Biochemist: The target is a SET domain-containing protein: MMSLIEVKYISQKKGKGVFATRDIQKNALVDIAHVVPILNKEYKKIKRTVLYNYIYIWEDPKYFPEYKYAITLSISQFINHSYKPNIEYRNDYDNCVIKYHALHDIPKGEELTTNYNGVVLCKDSVWFKVE

The starting binder is a nanobody, numbered sequentially along its chain: QVQLQESGGGLVQPGGSLRLSCAASGSVSRINVMGWYRQTPGNQRELVATIVTEYQTIYADSLKGRFTISRENAENTVYLQMNSLKPEDTAIYYCKYLVLDRDEDLVDYWGQGTQVTVSS

Co-folded model of the target and the binder:
Amino acid sequence: MMSLIEVKYISQKKGKGVFATRDIQKNALVDIAHVVPILNKEYKKIKRTVLYNYIYIWEDPKYFPEYKYAITLSISQFINHSYKPNIEYRNDYDNCVIKYHALHDIPKGEELTTNYNGVVLCKDSVWFKVE
Amino acid sequence: QVQLQESGGGLVQPGGSLRLSCAASGSVSRINVMGWYRQTPGNQRELVATIVTEYQTIYADSLKGRFTISRENAENTVYLQMNSLKPEDTAIYYCKYLVLDRDEDLVDYWGQGTQVTVSS
């Protein structure tokens, strides 16, 4: 099965981005990102590192309050932010994954973006400004 | 730092409706998740609903369709619309905010609770 998404370098300033390898239809599942939940005490050890920019809020009710944080092990970690996104993500706590779906049709070669608000912790990161 | 105040609880007949609200005040930096929990005597608090964005909500299975969570970001306020209330919905309802503090830690803030009583 050929992947619907690929990572490309955008520029030295912007770093990486994720792009469609073919036309993607609205509502299509584009990726399943496996989640590594992070114990609250272990988060304390990484929050002052570059890894802070990749932390998702992960508050599975079954494990409340021991876990509030996670990282994913997928190229979807490189999906950039937009206030006009073409990708939404949904936490699937039962399967310990984040599922990414197209909000509308995405032409081949178009960059995938999602809205980081309320999900990713990064606020004033060392990354480039979001457009 | 963050202080939460619930309102809108009370006594209601079966089949009735109530709208709970919870407002945050104090030193608010970033509110990431808002939610409602409820508790009956002798039981643990249970999830009612949470909201991350206007489009990312989670409801307890038995309450879906009767309860709707929403948020007003300009005033840091979360709402719970409760319709078709049943006696088993009688509980203390607590709001909870998950807030990113100045040390980049996610901290839970709880309200003091508001009583909802559904009885004939």

Where does it sit?

Structural biologist: Mostly against target loops. In CDR3, Glu104 and Asp105 pair with the target's basic patch of Lys44, Lys47 and Arg48, while Leu106 nestles among target Ile57, Lys68, Tyr69 and Leu121. CDR1 and CDR2 reach the target loop running from Asn117 to Lys123. All structures and outcomes here are computed, not measured.

Biochemist: How do Gln56 to Ser in CDR2 and Leu106 to Ser affect the bound state?

Structural biologist: They are predicted to destabilise it greatly, and no reliable pose emerges. Gln56 only grazed the target, whereas Leu106 filled a largely nonpolar niche. I suspect serine is too small and polar there, though the mutations aren't separated.

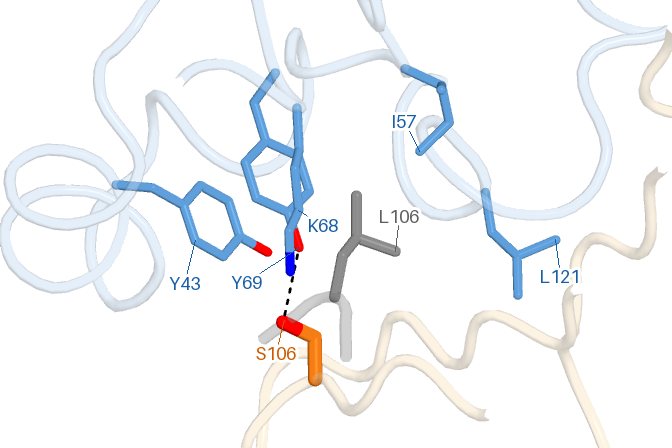
Leu106 to Ser near target Ile57, Lys68 and Tyr69, with the old side chain gray, the new one orange and target residues blue. In every panel, a dashed line is a polar contact in that particular model; the text counts only contacts that most of the models share.

Biochemist: What do Arg30 to Asp and Asn32 to Arg, both in CDR1, do to affinity?

Structural biologist: They raise predicted affinity, so this becomes the working design. Position 30 trades a hydrogen bond to the target's Cys122 backbone for a salt bridge with its Lys123. Arg32 keeps asparagine's contact with target Ile57 and reaches the backbone of Val120 and Leu121. That reach may outweigh its proximity to the like-charged Lys123.

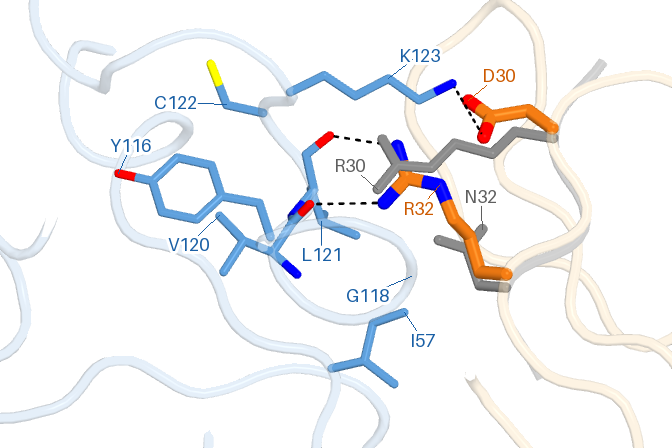
Asn32 to Arg and Arg30 to Asp, with target Ile57, Val120, Leu121 and Lys123.

Biochemist: Do Thr53 to Asp in CDR2 and Leu98 to Gln in CDR3 strengthen or weaken the complex?

Structural biologist: They weaken the modelled complex severely, leaving its pose uncertain. Thr53 only brushed target Asn117, but Leu98 lay against target Ile57, Glu59 and Lys68. Charged residues have hydrocarbon stems, which may suit leucine better than an amide.

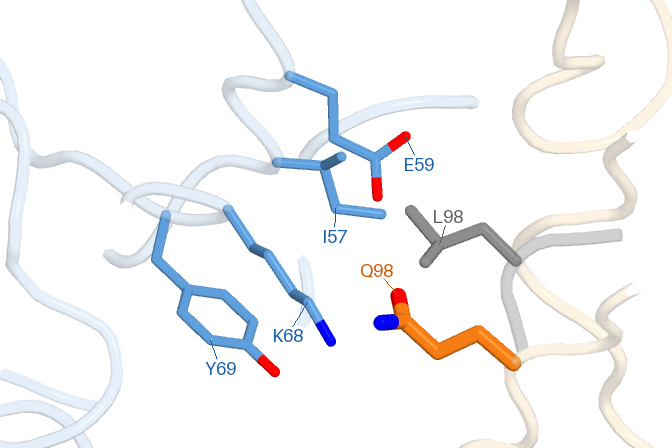
Leu98 to Gln, with target Ile57, Glu59 and Lys68.

Biochemist: Is the variant with Ile58 to Asp in CDR2 and Leu106 to Asp worth pursuing?

Structural biologist: No, it is predicted to bind far worse. Asp58 hydrogen-bonds to target Asn91 and Tyr93, where isoleucine leaned on Tyr93. Asp106 finds target Tyr43, Tyr69 and Lys47 but gives up leucine's nonpolar contacts, and the pose shifts. The new polar bonds apparently don't repay the lost packing and the cost of shedding water.

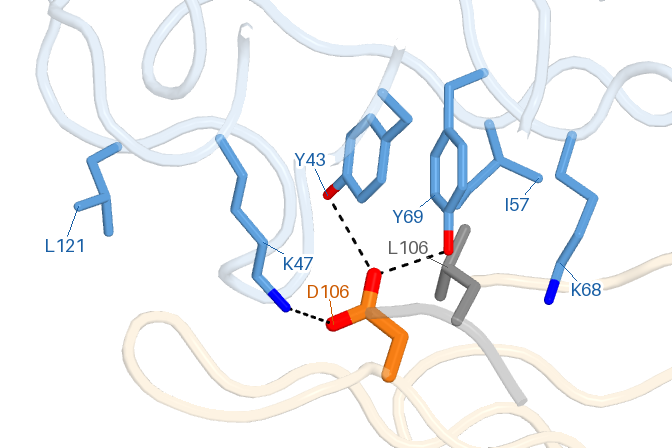
Leu106 to Asp, with target Tyr43, Lys47, Ile57 and Tyr69.

Biochemist: True or false: with Leu98 to Lys and Asp105 to Lys, it binds less tightly than the working design.

Structural biologist: True, much less tightly in the prediction, with no dependable placement. Asp105 paired with target Lys44 and Lys47, so lysine would likely be repelled. Lys98 also puts a positive charge where leucine touched target Lys68.

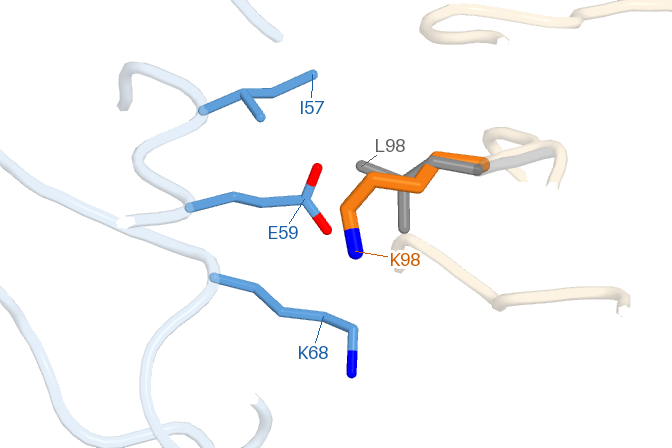
Leu98 to Lys, laid onto the earlier design's pose, with target Ile57, Glu59 and Lys68.

Biochemist: Are Thr53 to Ser and Glu104 to Asp bad news for binding?

Structural biologist: No, predicted binding is about the same, and the working design stays. Serine, like threonine, just skims target Asn117. Asp104 keeps the salt bridge to target Arg48 and the backbone bond to Tyr43, adding a hydrogen bond to Tyr52. Either acid seems to serve.

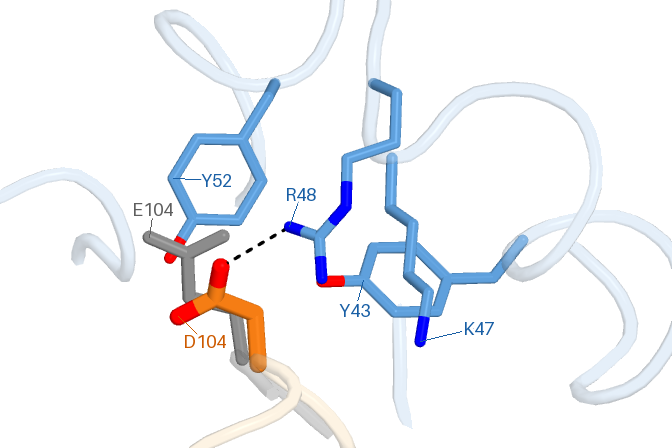
Glu104 to Asp, with target Tyr43, Arg48 and Tyr52.

Biochemist: What is the impact on the bound state of Val33 to Arg in CDR1 and Arg102 to Asp in CDR3?

Structural biologist: It is computed to be more stable, and both mutations carry forward. Arg33 retains valine's contact with target Ile57 and adds a hydrogen bond to the Gly118 backbone. The binder's Tyr37 and Tyr55 gain contacts as its Val52 loses some. Position 102 has no steady partner either way, though an acid might suit the target's basic patch.

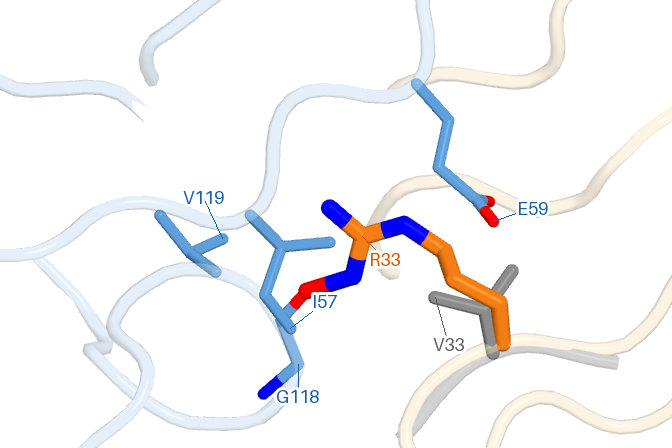
Val33 to Arg, with target Ile57 and Gly118.

Biochemist: What happens to affinity with Val28 to Ile in CDR1 and Thr53 to Ser?

Structural biologist: Predicted affinity rises, making this the working design. Neither residue at 28 holds a steady contact. Thr53 had come to rest against target Val119, while serine only grazes target Tyr89 and Asn117. The contacts don't explain the gain.

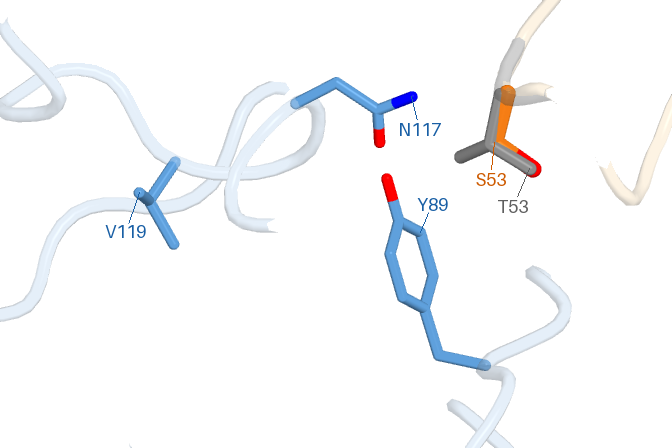
Thr53 to Ser, with target Tyr89, Asn117 and Val119.

Biochemist: Is the complex stronger or weaker with Ser53 to Thr and Leu106 to Arg?

Structural biologist: Far weaker in the model, with no trustworthy pose. Earlier working designs accommodated threonine, so suspicion falls on Arg106, which brings bulk and positive charge to leucine's place beside target Ile57 and Lys68.

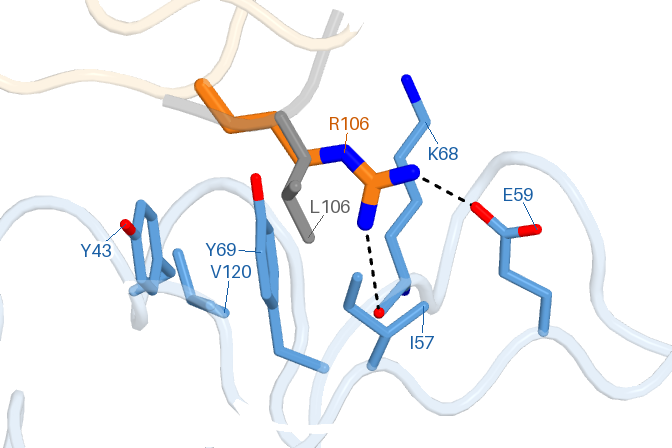
Leu106 to Arg, with target Ile57, Lys68 and Tyr69.

Biochemist: Does the variant with Asp105 to Leu and Leu106 to Phe merit pursuit?

Structural biologist: No, expected binding is much poorer. Leu105 touches target Tyr52 but forfeits the salt bridges to Lys44 and Lys47. Phe106 contacts target Tyr52, Ile57, Tyr69 and Val120, yet loses leucine's contact with Lys68 and its backbone bond to Tyr69. Lost charge pairing, an oversized ring or both could be responsible.

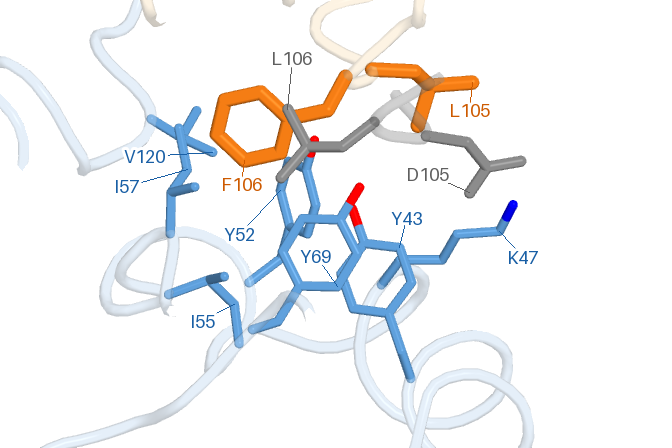
Leu106 to Phe and Asp105 to Leu, with target Lys47, Tyr52, Ile57 and Tyr69.

Biochemist: True or false: Leu98 to Asn with Asp108 to Met, also in CDR3, loosens binding.

Structural biologist: True, drastically so in the prediction, and the pose is unresolved. Methionine would remove Asp108's possible repulsion from target Glu59, but also its salt bridge to Lys68. Asparagine is probably a poor substitute for leucine against those same target residues.

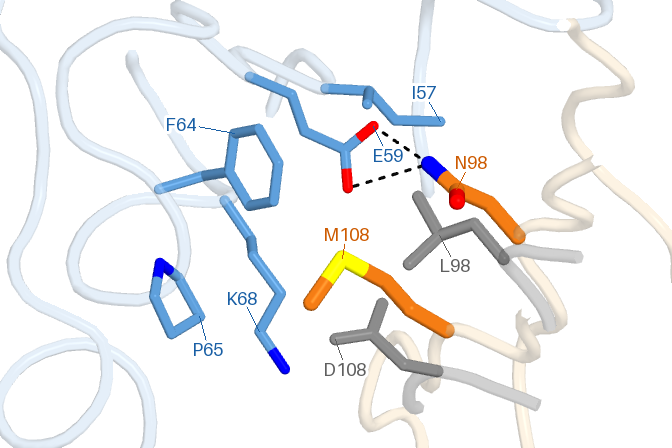
Asp108 to Met and Leu98 to Asn, with target Glu59 and Lys68.

Biochemist: Do Lys96 to Tyr, at the base of CDR3, and Asp108 to Trp spell trouble?

Structural biologist: Yes, predicted binding suffers badly. Tyr96 offers target Glu59 a hydrogen bond in place of lysine's salt bridge. Trp108 lies against target Phe64 and Lys68 without aspartate's charge pairing. Aromatic contact doesn't seem to compensate.

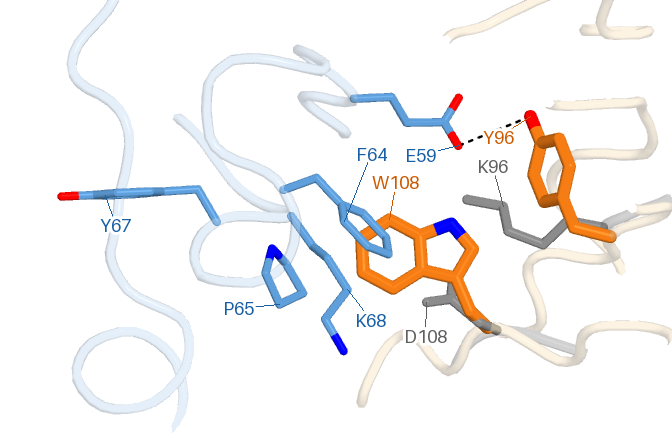
Asp108 to Trp and Lys96 to Tyr, with target Glu59, Phe64 and Lys68.

Biochemist: How does the bound state respond to Arg32 to Lys and Leu98 to Arg?

Structural biologist: It is strongly destabilised in the model. Arg32 was hydrogen-bonding to the target backbone at Val119, Val120 and Cys122; lysine, lacking the broad guanidinium group, keeps only the Cys122 bond. Arg98 reaches the target's Trp58 backbone but loses leucine's packing against Glu59. Either could contribute.

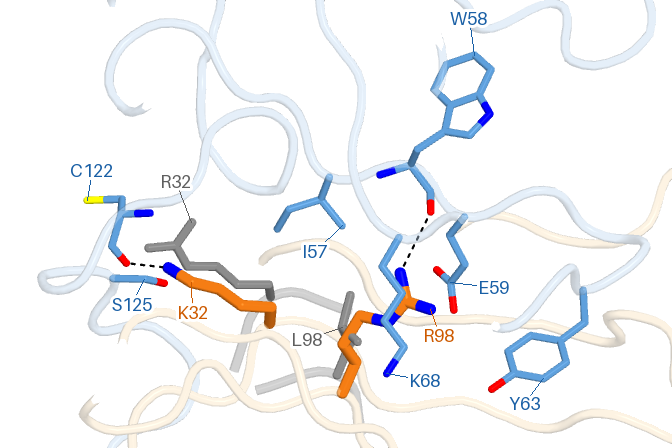
Arg32 to Lys and Leu98 to Arg, with target Trp58, Glu59, Lys68 and Cys122.

Biochemist: What do Arg32 to Val and Asp105 to Gln do to affinity?

Structural biologist: They sharply reduce predicted affinity, and no convincing pose forms. Valine's side chain cannot make arginine's hydrogen bonds to the target backbone, and neutral glutamine cannot form salt bridges with target Lys44 and Lys47.

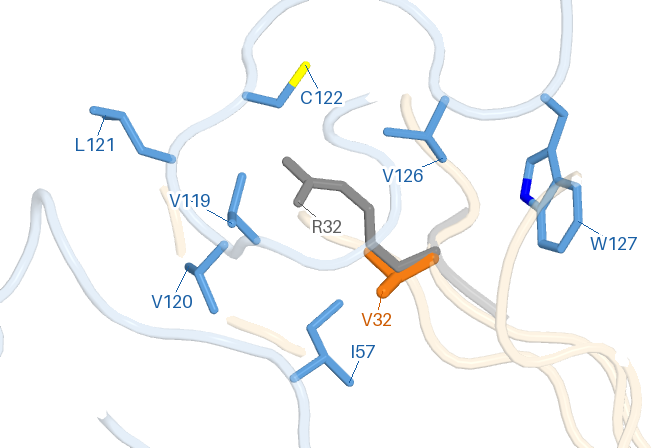
Arg32 to Val, laid onto the earlier design's pose, with target Ile57, Val119, Val120 and Cys122.

Biochemist: Do Ile31 to Leu in CDR1 and Gln56 to Thr strengthen or weaken the complex?

Structural biologist: They are predicted to weaken it. Position 31 makes no steady contact before or after. Gln56 now lies along target Arg90 and Asn91, hydrogen-bonding to the latter's backbone, whereas threonine merely brushes target Glu88 and Tyr89. Its shorter reach may explain the loss, despite new bonds from the binder's Arg33.

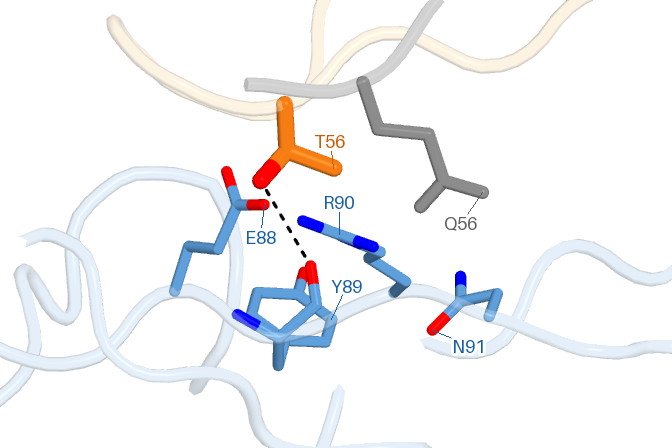
Gln56 to Thr, with target Glu88, Tyr89, Arg90 and Asn91.

Biochemist: Is the variant with Tyr55 to His in CDR2 and Leu106 to Gly worth pursuing?

Structural biologist: No, its computed binding is far worse. Histidine keeps tyrosine's contacts with target Glu88, Arg90 and Leu103 but loses Pro85. Glycine preserves the backbone bond to target Tyr69 while vacating leucine's niche, which suggests that bond alone is insufficient.

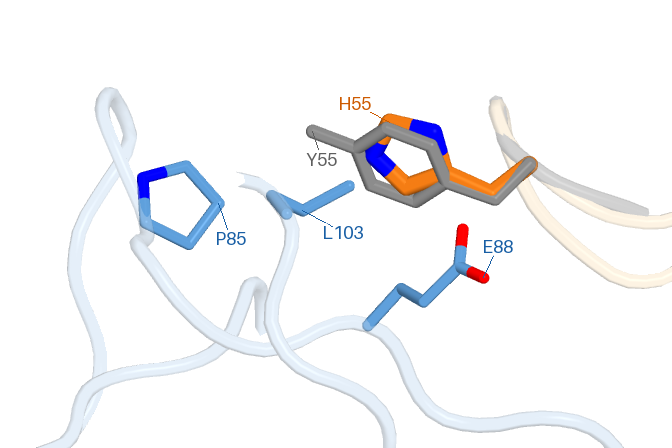
Tyr55 to His, with target Pro85, Glu88 and Leu103.

Biochemist: Which design comes out best overall?

Structural biologist: The one combining Val28 to Ile, Arg30 to Asp, Asn32 to Arg, Val33 to Arg, Thr53 to Ser and Arg102 to Asp. It has a confidently modelled interface and is predicted to bind far better than the start: QVQLQESGGGLVQPGGSLRLSCAASGSISDIRRMGWYRQTPGNQRELVATIVSEYQTIYADSLKGRFTISRENAENTVYLQMNSLKPEDTAIYYCKYLVLDDDEDLVDYWGQGTQVTVSS

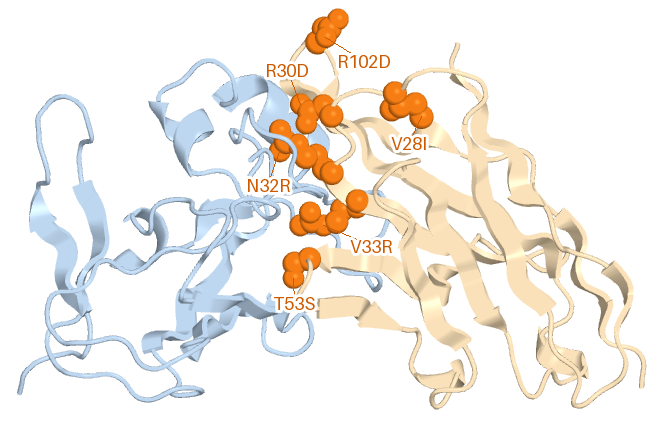
The final complex, with the target pale blue, the binder pale orange and side chains that differ from the start as orange spheres.

Biochemist: So what does this target want from a binder?

Structural biologist: Mutations came in pairs, so individual roles are inferred. The predictions favor leucines at binder positions 98 and 106, against the target surface around Ile57, Glu59, Lys68 and Tyr69. They favor acids at 104 and 105 for the target's basic patch, with Lys96 and Asp108 pairing with target Glu59 and Lys68. Arginines at 32 and 33 suit the target backbone from Asn117 to Cys122, and Tyr55 and Gln56 suit the region around target Arg90. They argue against replacing either leucine with something polar or charged, shrinking or enlarging Leu106, shortening Arg32 or Gln56, and trading those salt bridges for nonpolar bulk.